The target is an NlpC/P60 family protein from Anaerospora, possibly a single domain of it.

Target sequence: MVRQDNNFIGIPWKFNGRDKNSGVDCIGLLVEFYKIHQWQPSFDDGKLIDREWFVKEKYRMLRYFIKYFEKTRSIAALEYGDIVLFEVYGEHHTGIYLEYDKFLSTFPPKNAAVTSSSFIDRLSYWGQFFVCGFKRRKAGE

Starting nanobody, numbered sequentially along the chain: EVQLVESGGGLVQAGESLRLSCAASGSLSGAEKLGWYRQPPGKQREGVAAINYDGLAFYAESVKGRFAISKANAKNTVYLQMNSLRPEDTAVYYCKVIVDFESYWGQGTQVTVSS

Predicted structure:
């Protein structure tokens, strides 16, 4: 079966973007990836999102991940579709593990003159930033 | 609430070795990541070495083969063995740990390598 990973490369970064055709942020990327695989959860915690939620509520998505996923500190335990968590100079960033040392992610642009889009890179290249993974719960868990 | 104290820095000659220690006030057994960073004079702080929960070590290219990171969970201590030191390794060295999604930094220890 041909996996759909390449369909998620080059999606423009957009704050609170939840549509791969118009743009996503790191959570929007999770939403779209899980949606096409028909996986749970929806990544909707029922709360409003304002522009500063990453600063004001930096643990909000971590609490969501802990509730609905199985945390692992082991890179070897990661499977296709699991969430990878990075900490880059004080900021948390998420990605999606694709197997064979690859992950899919997106970062906001550094300034207004630069566009940013989703990409695939090697998890080993980002090893100094890796914190933990969040494994998908299997059916009946 | 983890406090980190680095030790083992000092003045050495090129080619010599030093071992840095980072003692933690709390348990490191559950830590997601342990690492060493350095800030050379007049430069930005840079990563030197990290060890994750699995014991996989990651090194900056400039120190590979010369430096070794390790941990002793029973002693709540992280180590950096620095061999074949060069004047370019002169910096303040900082310990960093990530525990329960919180990052903790030490105050730093000076390493000076004379030619």
């Amino acid at each position: 079966m041909v996996r759909q990973d390449n369909n998620f490369i080059g999606i423009p970064w957009k704050f609170n973007g939840r549509d791969k055709n118009s743009g996503v942020d790191c959570i929007g990327l999770l939403v779209e990836f899980y949606k096409i695989h028909q996986w749970q959860p929806s990544f909707d915690d029922g709360k409003l999102i304002d522009r500063e939620w990453f600063v004001k509520e930096k643990y909000r998505m971590l609490r969501y991940f802990i509730k609905y996923f199985e945390k692992t500190r082991s890179i070897a335990a990661l499977e296709y579709g699991d969430i990878v968590l990075f900490e880059v100079y004080g900021e948390h960033h998420t990605g999606i593990y694709l197997e064979y040392d690859k992950f899919l992610s997106t970062f906001p642009p550094k300034n207004a003159a630069v566009t940013s889009s989703s990409f695939i890179d090697r998890l080993s290249y980002w090893g100094q930033f890796f914190v933990c993974g969040f494994k998908r719960r299997k059916a009946g868990e | 609430e983890v406090q980190l104290v680095e030790s083992g820095g000092g003045l050495v000659q090129a080619g010599e070795s030093l071992r840095l220690s980072c003692a933690a006030s709390g348990s490191l057994s559950g830590a997601e990541k342990l690492g060493w960073y350095r800030q050379p004079p007049g430069k930005q702080r840079e990563g030197v070495a990290a060890i994750n929960y699995d014991g996989l070590a990651f090194y900056a290219e400039s120190v590979k083969g010369r430096f070794a990171i390790s941990k002793a969970n029973a002693k709540n201590t992280v180590y950096l063995q620095m061999n074949s030191l060069r004047p370019e390794d002169t910096a303040v060295y900082y310990c960093k740990v990530i525990v329960d999604f919180e990052s903790y930094w030490g105050q730093g220890t000076q390493v000076t390598v004379s030619s």

All structures and binding outcomes here come from computational prediction rather than measurement.

With G30D and N52T in place, predicted binding is stronger than for the starting nanobody. In CDR1, D30 keeps the glycine's backbone hydrogen bond to target R73, while T52 in CDR2 only grazes the target. The binder's A50 now packs against target Q128, and its L56 and F58 against target I75, although its E32 loses a salt bridge to R73 and some hydrogen bonds to the target backbone go. Neither substitution can be credited alone, and both enter the working design.

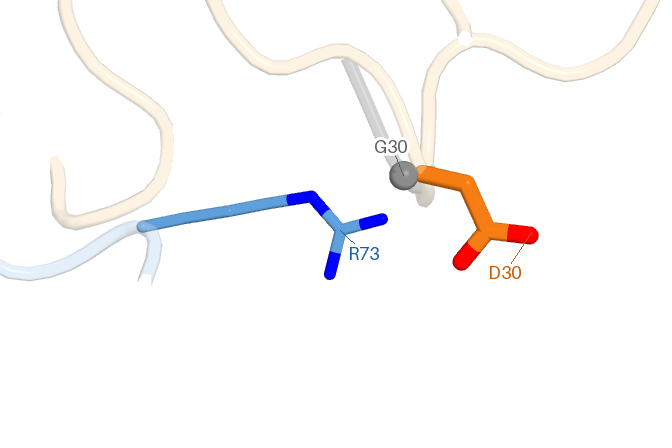
G30D beside target R73, with the old side chain gray, the new one orange and target residues blue. Dashes in these pictures mark polar contacts in a single prediction; the text follows the consensus of the predictions, so the two can differ.

In simulations of the complex, the A50Y and E102A candidate binds far less favorably than the working design, with no reliable placement on the target. Tyrosine may crowd target Q128, where the small alanine fitted, and E102A in CDR3 removes a hydrogen bond to target Y59. Either could be responsible.

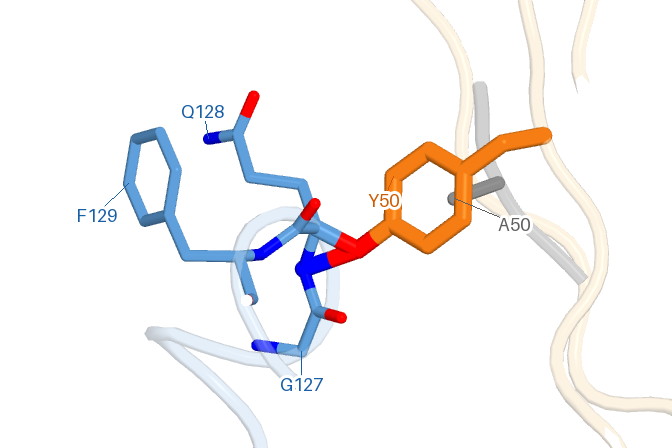
A50Y with target G127, Q128 and F129.

If D54E is introduced into CDR2, binding is expected to stay about the same. Glutamate preserves the carboxylate, along with the hydrogen bond and packing at target S74. It adds a hydrogen bond to the backbone of target I75, and the CDR1 backbone makes further bonds to R73, but these bring no clear advantage. The working design keeps D54.

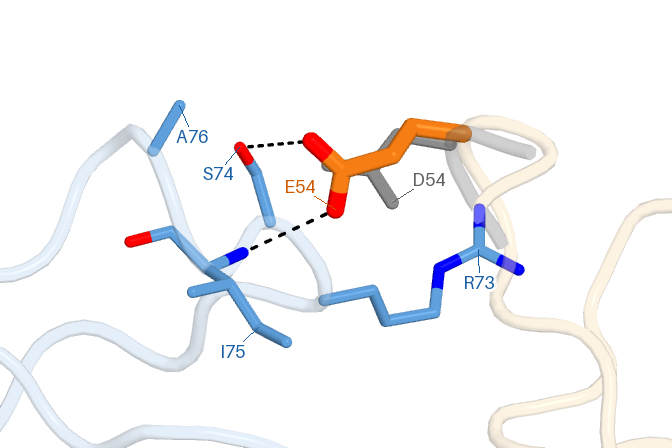
D54E with target R73, S74, I75 and A76.

K33Q renders the modelled binder stickier toward the target. This CDR1 lysine hydrogen-bonds to the backbone of target Q128, whereas glutamine engages the backbones of both Q128 and F130. A neutral amide can both donate and accept hydrogen bonds, which plausibly suits exposed main chain. Q33 is carried forward.

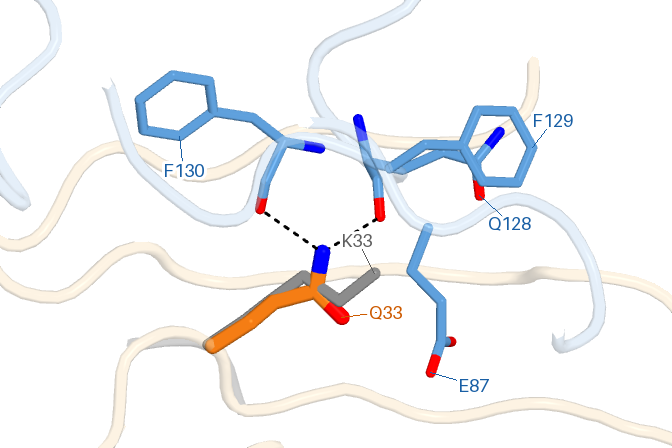
K33Q with target E87, Q128, F129 and F130.

The predicted affinity conferred by A31L and Q33F trails that of the working design. F33 packs on target Q128 but has no polar group to maintain the glutamine's hydrogen bonds. The backbones of the binder's L31 and S29 bond to target R73 in place of D30, and its E32 stops packing on target K71. Losing the amide is a likely cost, though A31L may contribute, and both are dropped.

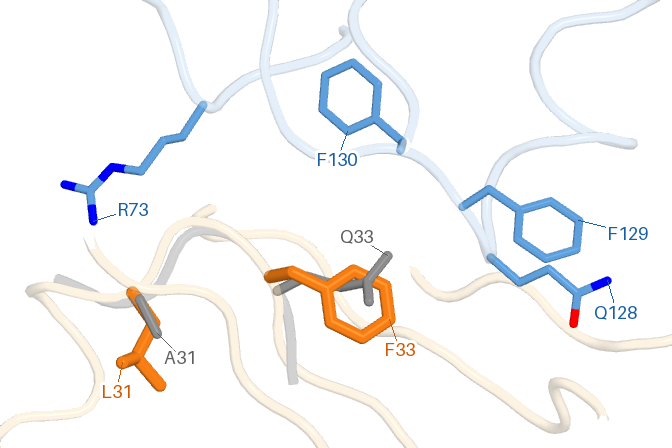
Q33F and A31L with target R73, Q128, F129 and F130.

With F58T and F101L in place, computed binding is about the same as for the working design. In CDR2, T58 gives up packing on target I75 and S124, stays against G127 and hydrogen-bonds to the Q128 backbone. In CDR3, F101 lies in a largely hydrophobic target patch of L62, I66, K71, L85, V131, C132 and F134, of which leucine reaches only L62 and K71. Shedding so much packing costs surprisingly little, but the pair is not adopted.

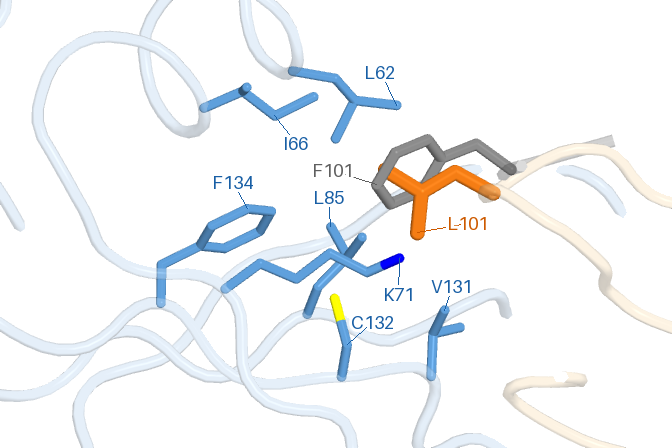
F101L with target L62, I66, K71, L85, V131, C132 and F134.

In simulations, the V99L candidate binds about as favorably as the working design. Neither side chain at this CDR3 position makes a lasting contact with the target, consistent with an extra methylene mattering little. The working design is unchanged.

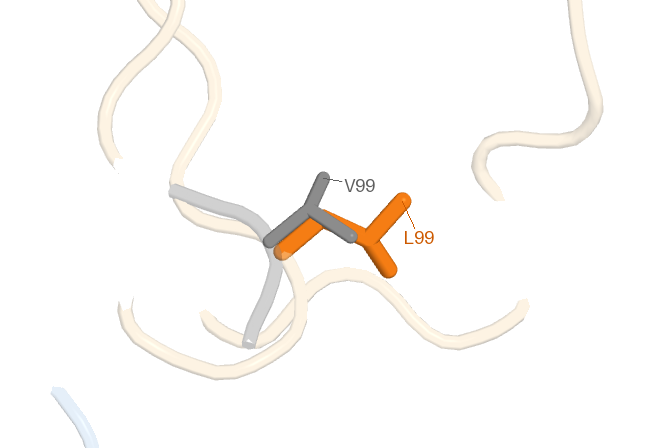
V99L, with no target residue close enough to be drawn.

If E32Y and D54V are introduced, binding is predicted to weaken sharply, and the binder finds no dependable pose. E32 in CDR1 packs on target K71, R73 and V131 and forms a salt bridge with K71, while D54 hydrogen-bonds to target S74. Tyrosine cannot replace the charge, nor valine the hydrogen bond, and their effects cannot be separated here.

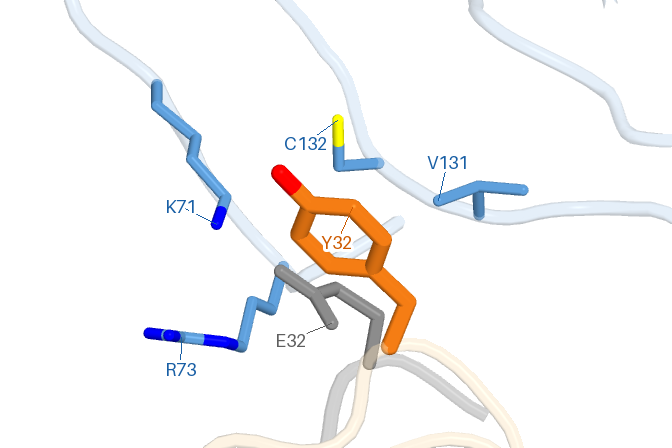
E32Y, laid onto the earlier design's pose, with target K71, R73, V131 and C132.

D54S makes the modelled binder much less sticky, again leaving no credible pose. Serine could in principle hydrogen-bond to target S74, but it is shorter and uncharged. Since glutamate is tolerated, the position seems to need a carboxylate's reach or charge. D54 stays.

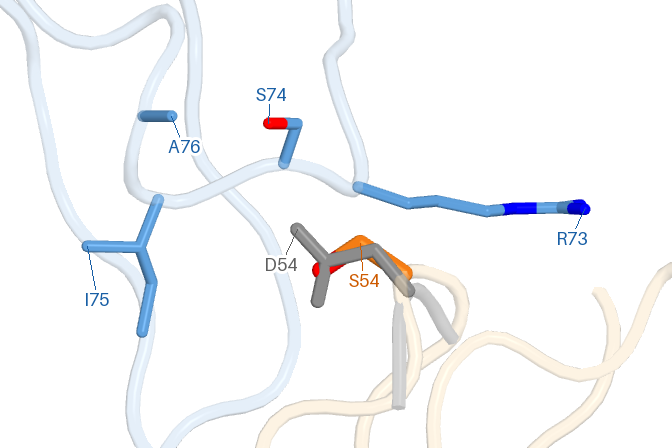
D54S with target R73, S74, I75 and A76.

The computed affinity conferred by V99L and F101L together exceeds that of the working design. L99 still has no persistent target contact, and L101 retains only target K71 from the phenylalanine's patch. Between them, however, the binder's D100 gains a salt bridge to target R73. Neither substitution helped in its earlier setting, so the pair may let CDR3 settle in a way that favors this charge pairing. Both join the working design.

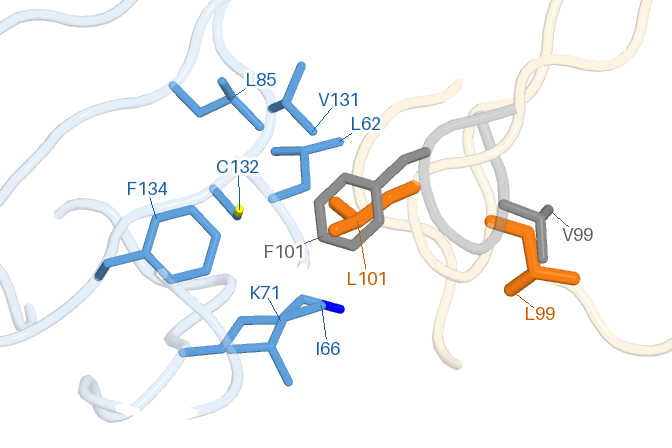
F101L and V99L with target L62, I66, K71, L85, V131, C132 and F134.

With Y53L in place, predicted binding is far weaker than for the working design. Leucine at this CDR2 position still packs on target R73, and the binder's I98 loses its packing on target E87. These changes hardly explain so large a drop, though an aromatic ring may offer arginine a cation–π interaction that leucine cannot. Y53 is retained.

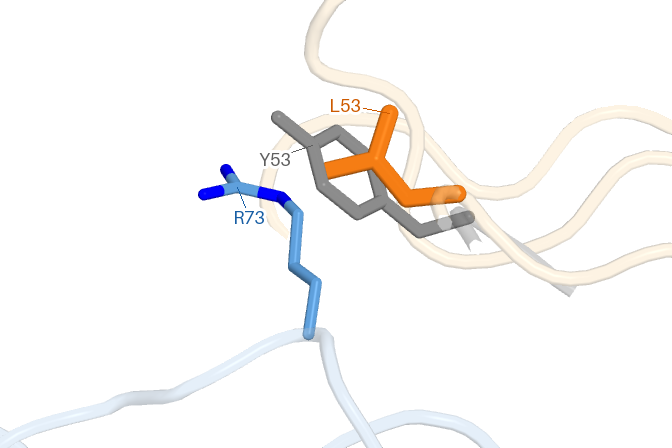
Y53L with target R73.

In simulations, the E32I candidate binds much less favorably than the working design and has no trustworthy pose. The glutamate at this stage forms salt bridges with both target K71 and R73. Isoleucine might suit neighboring V131, but it cannot pair with either charge, which probably accounts for the loss.

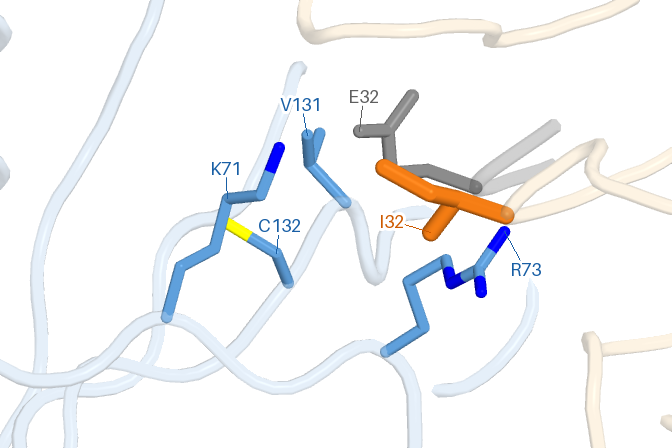
E32I with target K71, R73, V131 and C132.

If D54A and E102W are introduced, binding is expected to fall steeply, with no convincing arrangement of the complex. Alanine removes the hydrogen bond to target S74, and tryptophan adds bulk where E102 only brushes target Y59. Given the serine result, losing D54 could suffice, although tryptophan is not tested alone.

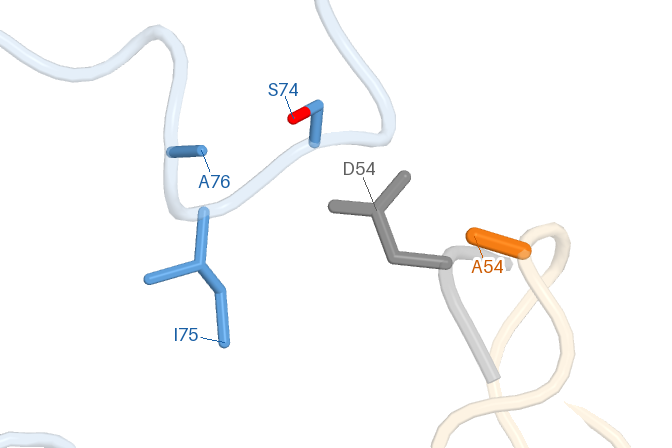
D54A with target S74, I75 and A76.

D54G and F58V leave the modelled binder far less sticky and without a well-defined pose. Glycine has no side chain to offer target S74, and valine replaces a ring lying across target S124, G127 and Q128. Position 58 accepted threonine in an earlier pair, so suspicion falls mainly on D54G.

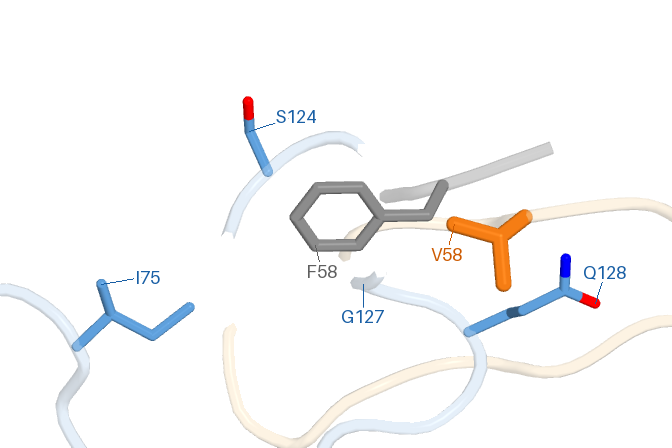
F58V with target I75, S124, G127 and Q128.

The predicted affinity conferred by Y59L, in the binder's CDR2, roughly equals that of the working design. Tyrosine and leucine both only skim target Q128, so there is apparently little to gain or lose. The substitution is not kept.

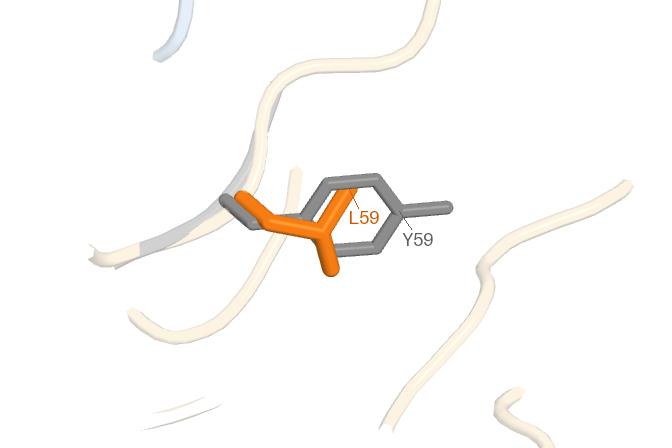
Y59L, with no target residue near enough to be shown.

With E32W in place, computed binding is much weaker than for the working design. Tryptophan keeps the packing on target K71, R73 and V131 and adds C132, but forfeits the glutamate's salt bridges. The binder's D100 switches from R73 to K71, and its D54 gains a bond to the backbone of target A76, while its Y37 and I98 lose packing on target Y89 and E87 respectively. As with isoleucine, hydrophobic bulk seems a poor exchange for the charge.

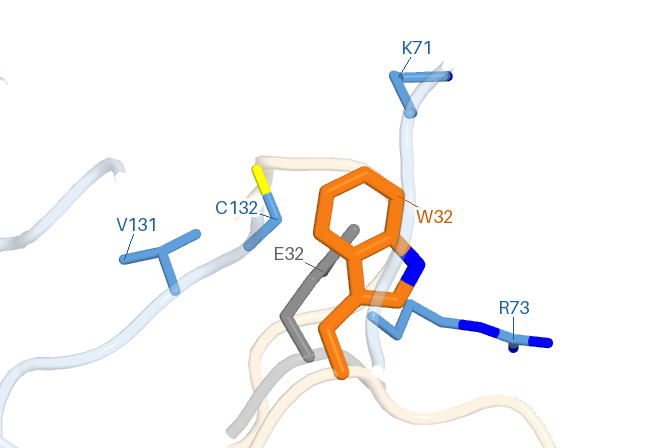
E32W with target K71, R73, V131 and C132.

The best design overall carries G30D, K33Q, N52T, V99L and F101L. It is predicted to bind far better than the starting nanobody, with moderate confidence in the modelled interface.

Final sequence: EVQLVESGGGLVQAGESLRLSCAASGSLSDAEQLGWYRQPPGKQREGVAAITYDGLAFYAESVKGRFAISKANAKNTVYLQMNSLRPEDTAVYYCKVILDLESYWGQGTQVTVSS

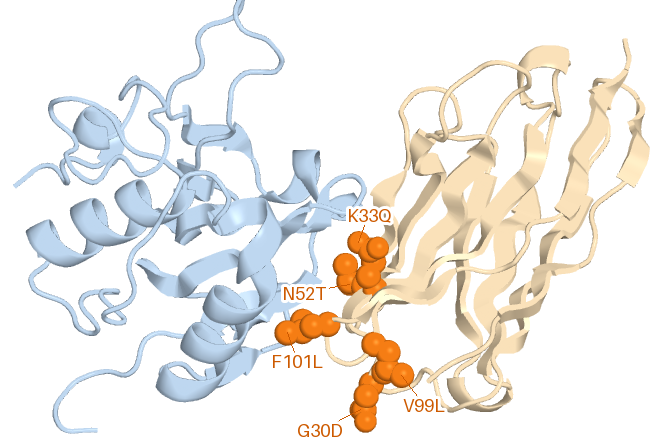
The final complex, with the target pale blue, the binder pale orange and side chains that differ from the start as orange spheres.

The predictions favor a binder that meets target K71 and R73 with acidic side chains, above all E32, supported by D100, and lays an aromatic ring, Y53, against R73. They favor aspartate or glutamate at binder position 54 for target S74, and glutamine at 33 for the backbone of target Q128 and F130. The binder's K96, I98 and S103 hold target E87, and its framework residues Y37 and G47 meet target Y89, though none of these is varied.

Binder positions 58, 59, 99 and 101 appear more forgiving, and filling the target's hydrophobic patch from 101 seems unnecessary, with leucines at 99 and 101 favored as a pair. The predictions argue against hydrophobic replacements at 32, removing the carboxylate at 54 and exchanging the ring at 53 for leucine. Less certainly, because these come only in pairs, they also disfavor bulky aromatics at 33 and 50.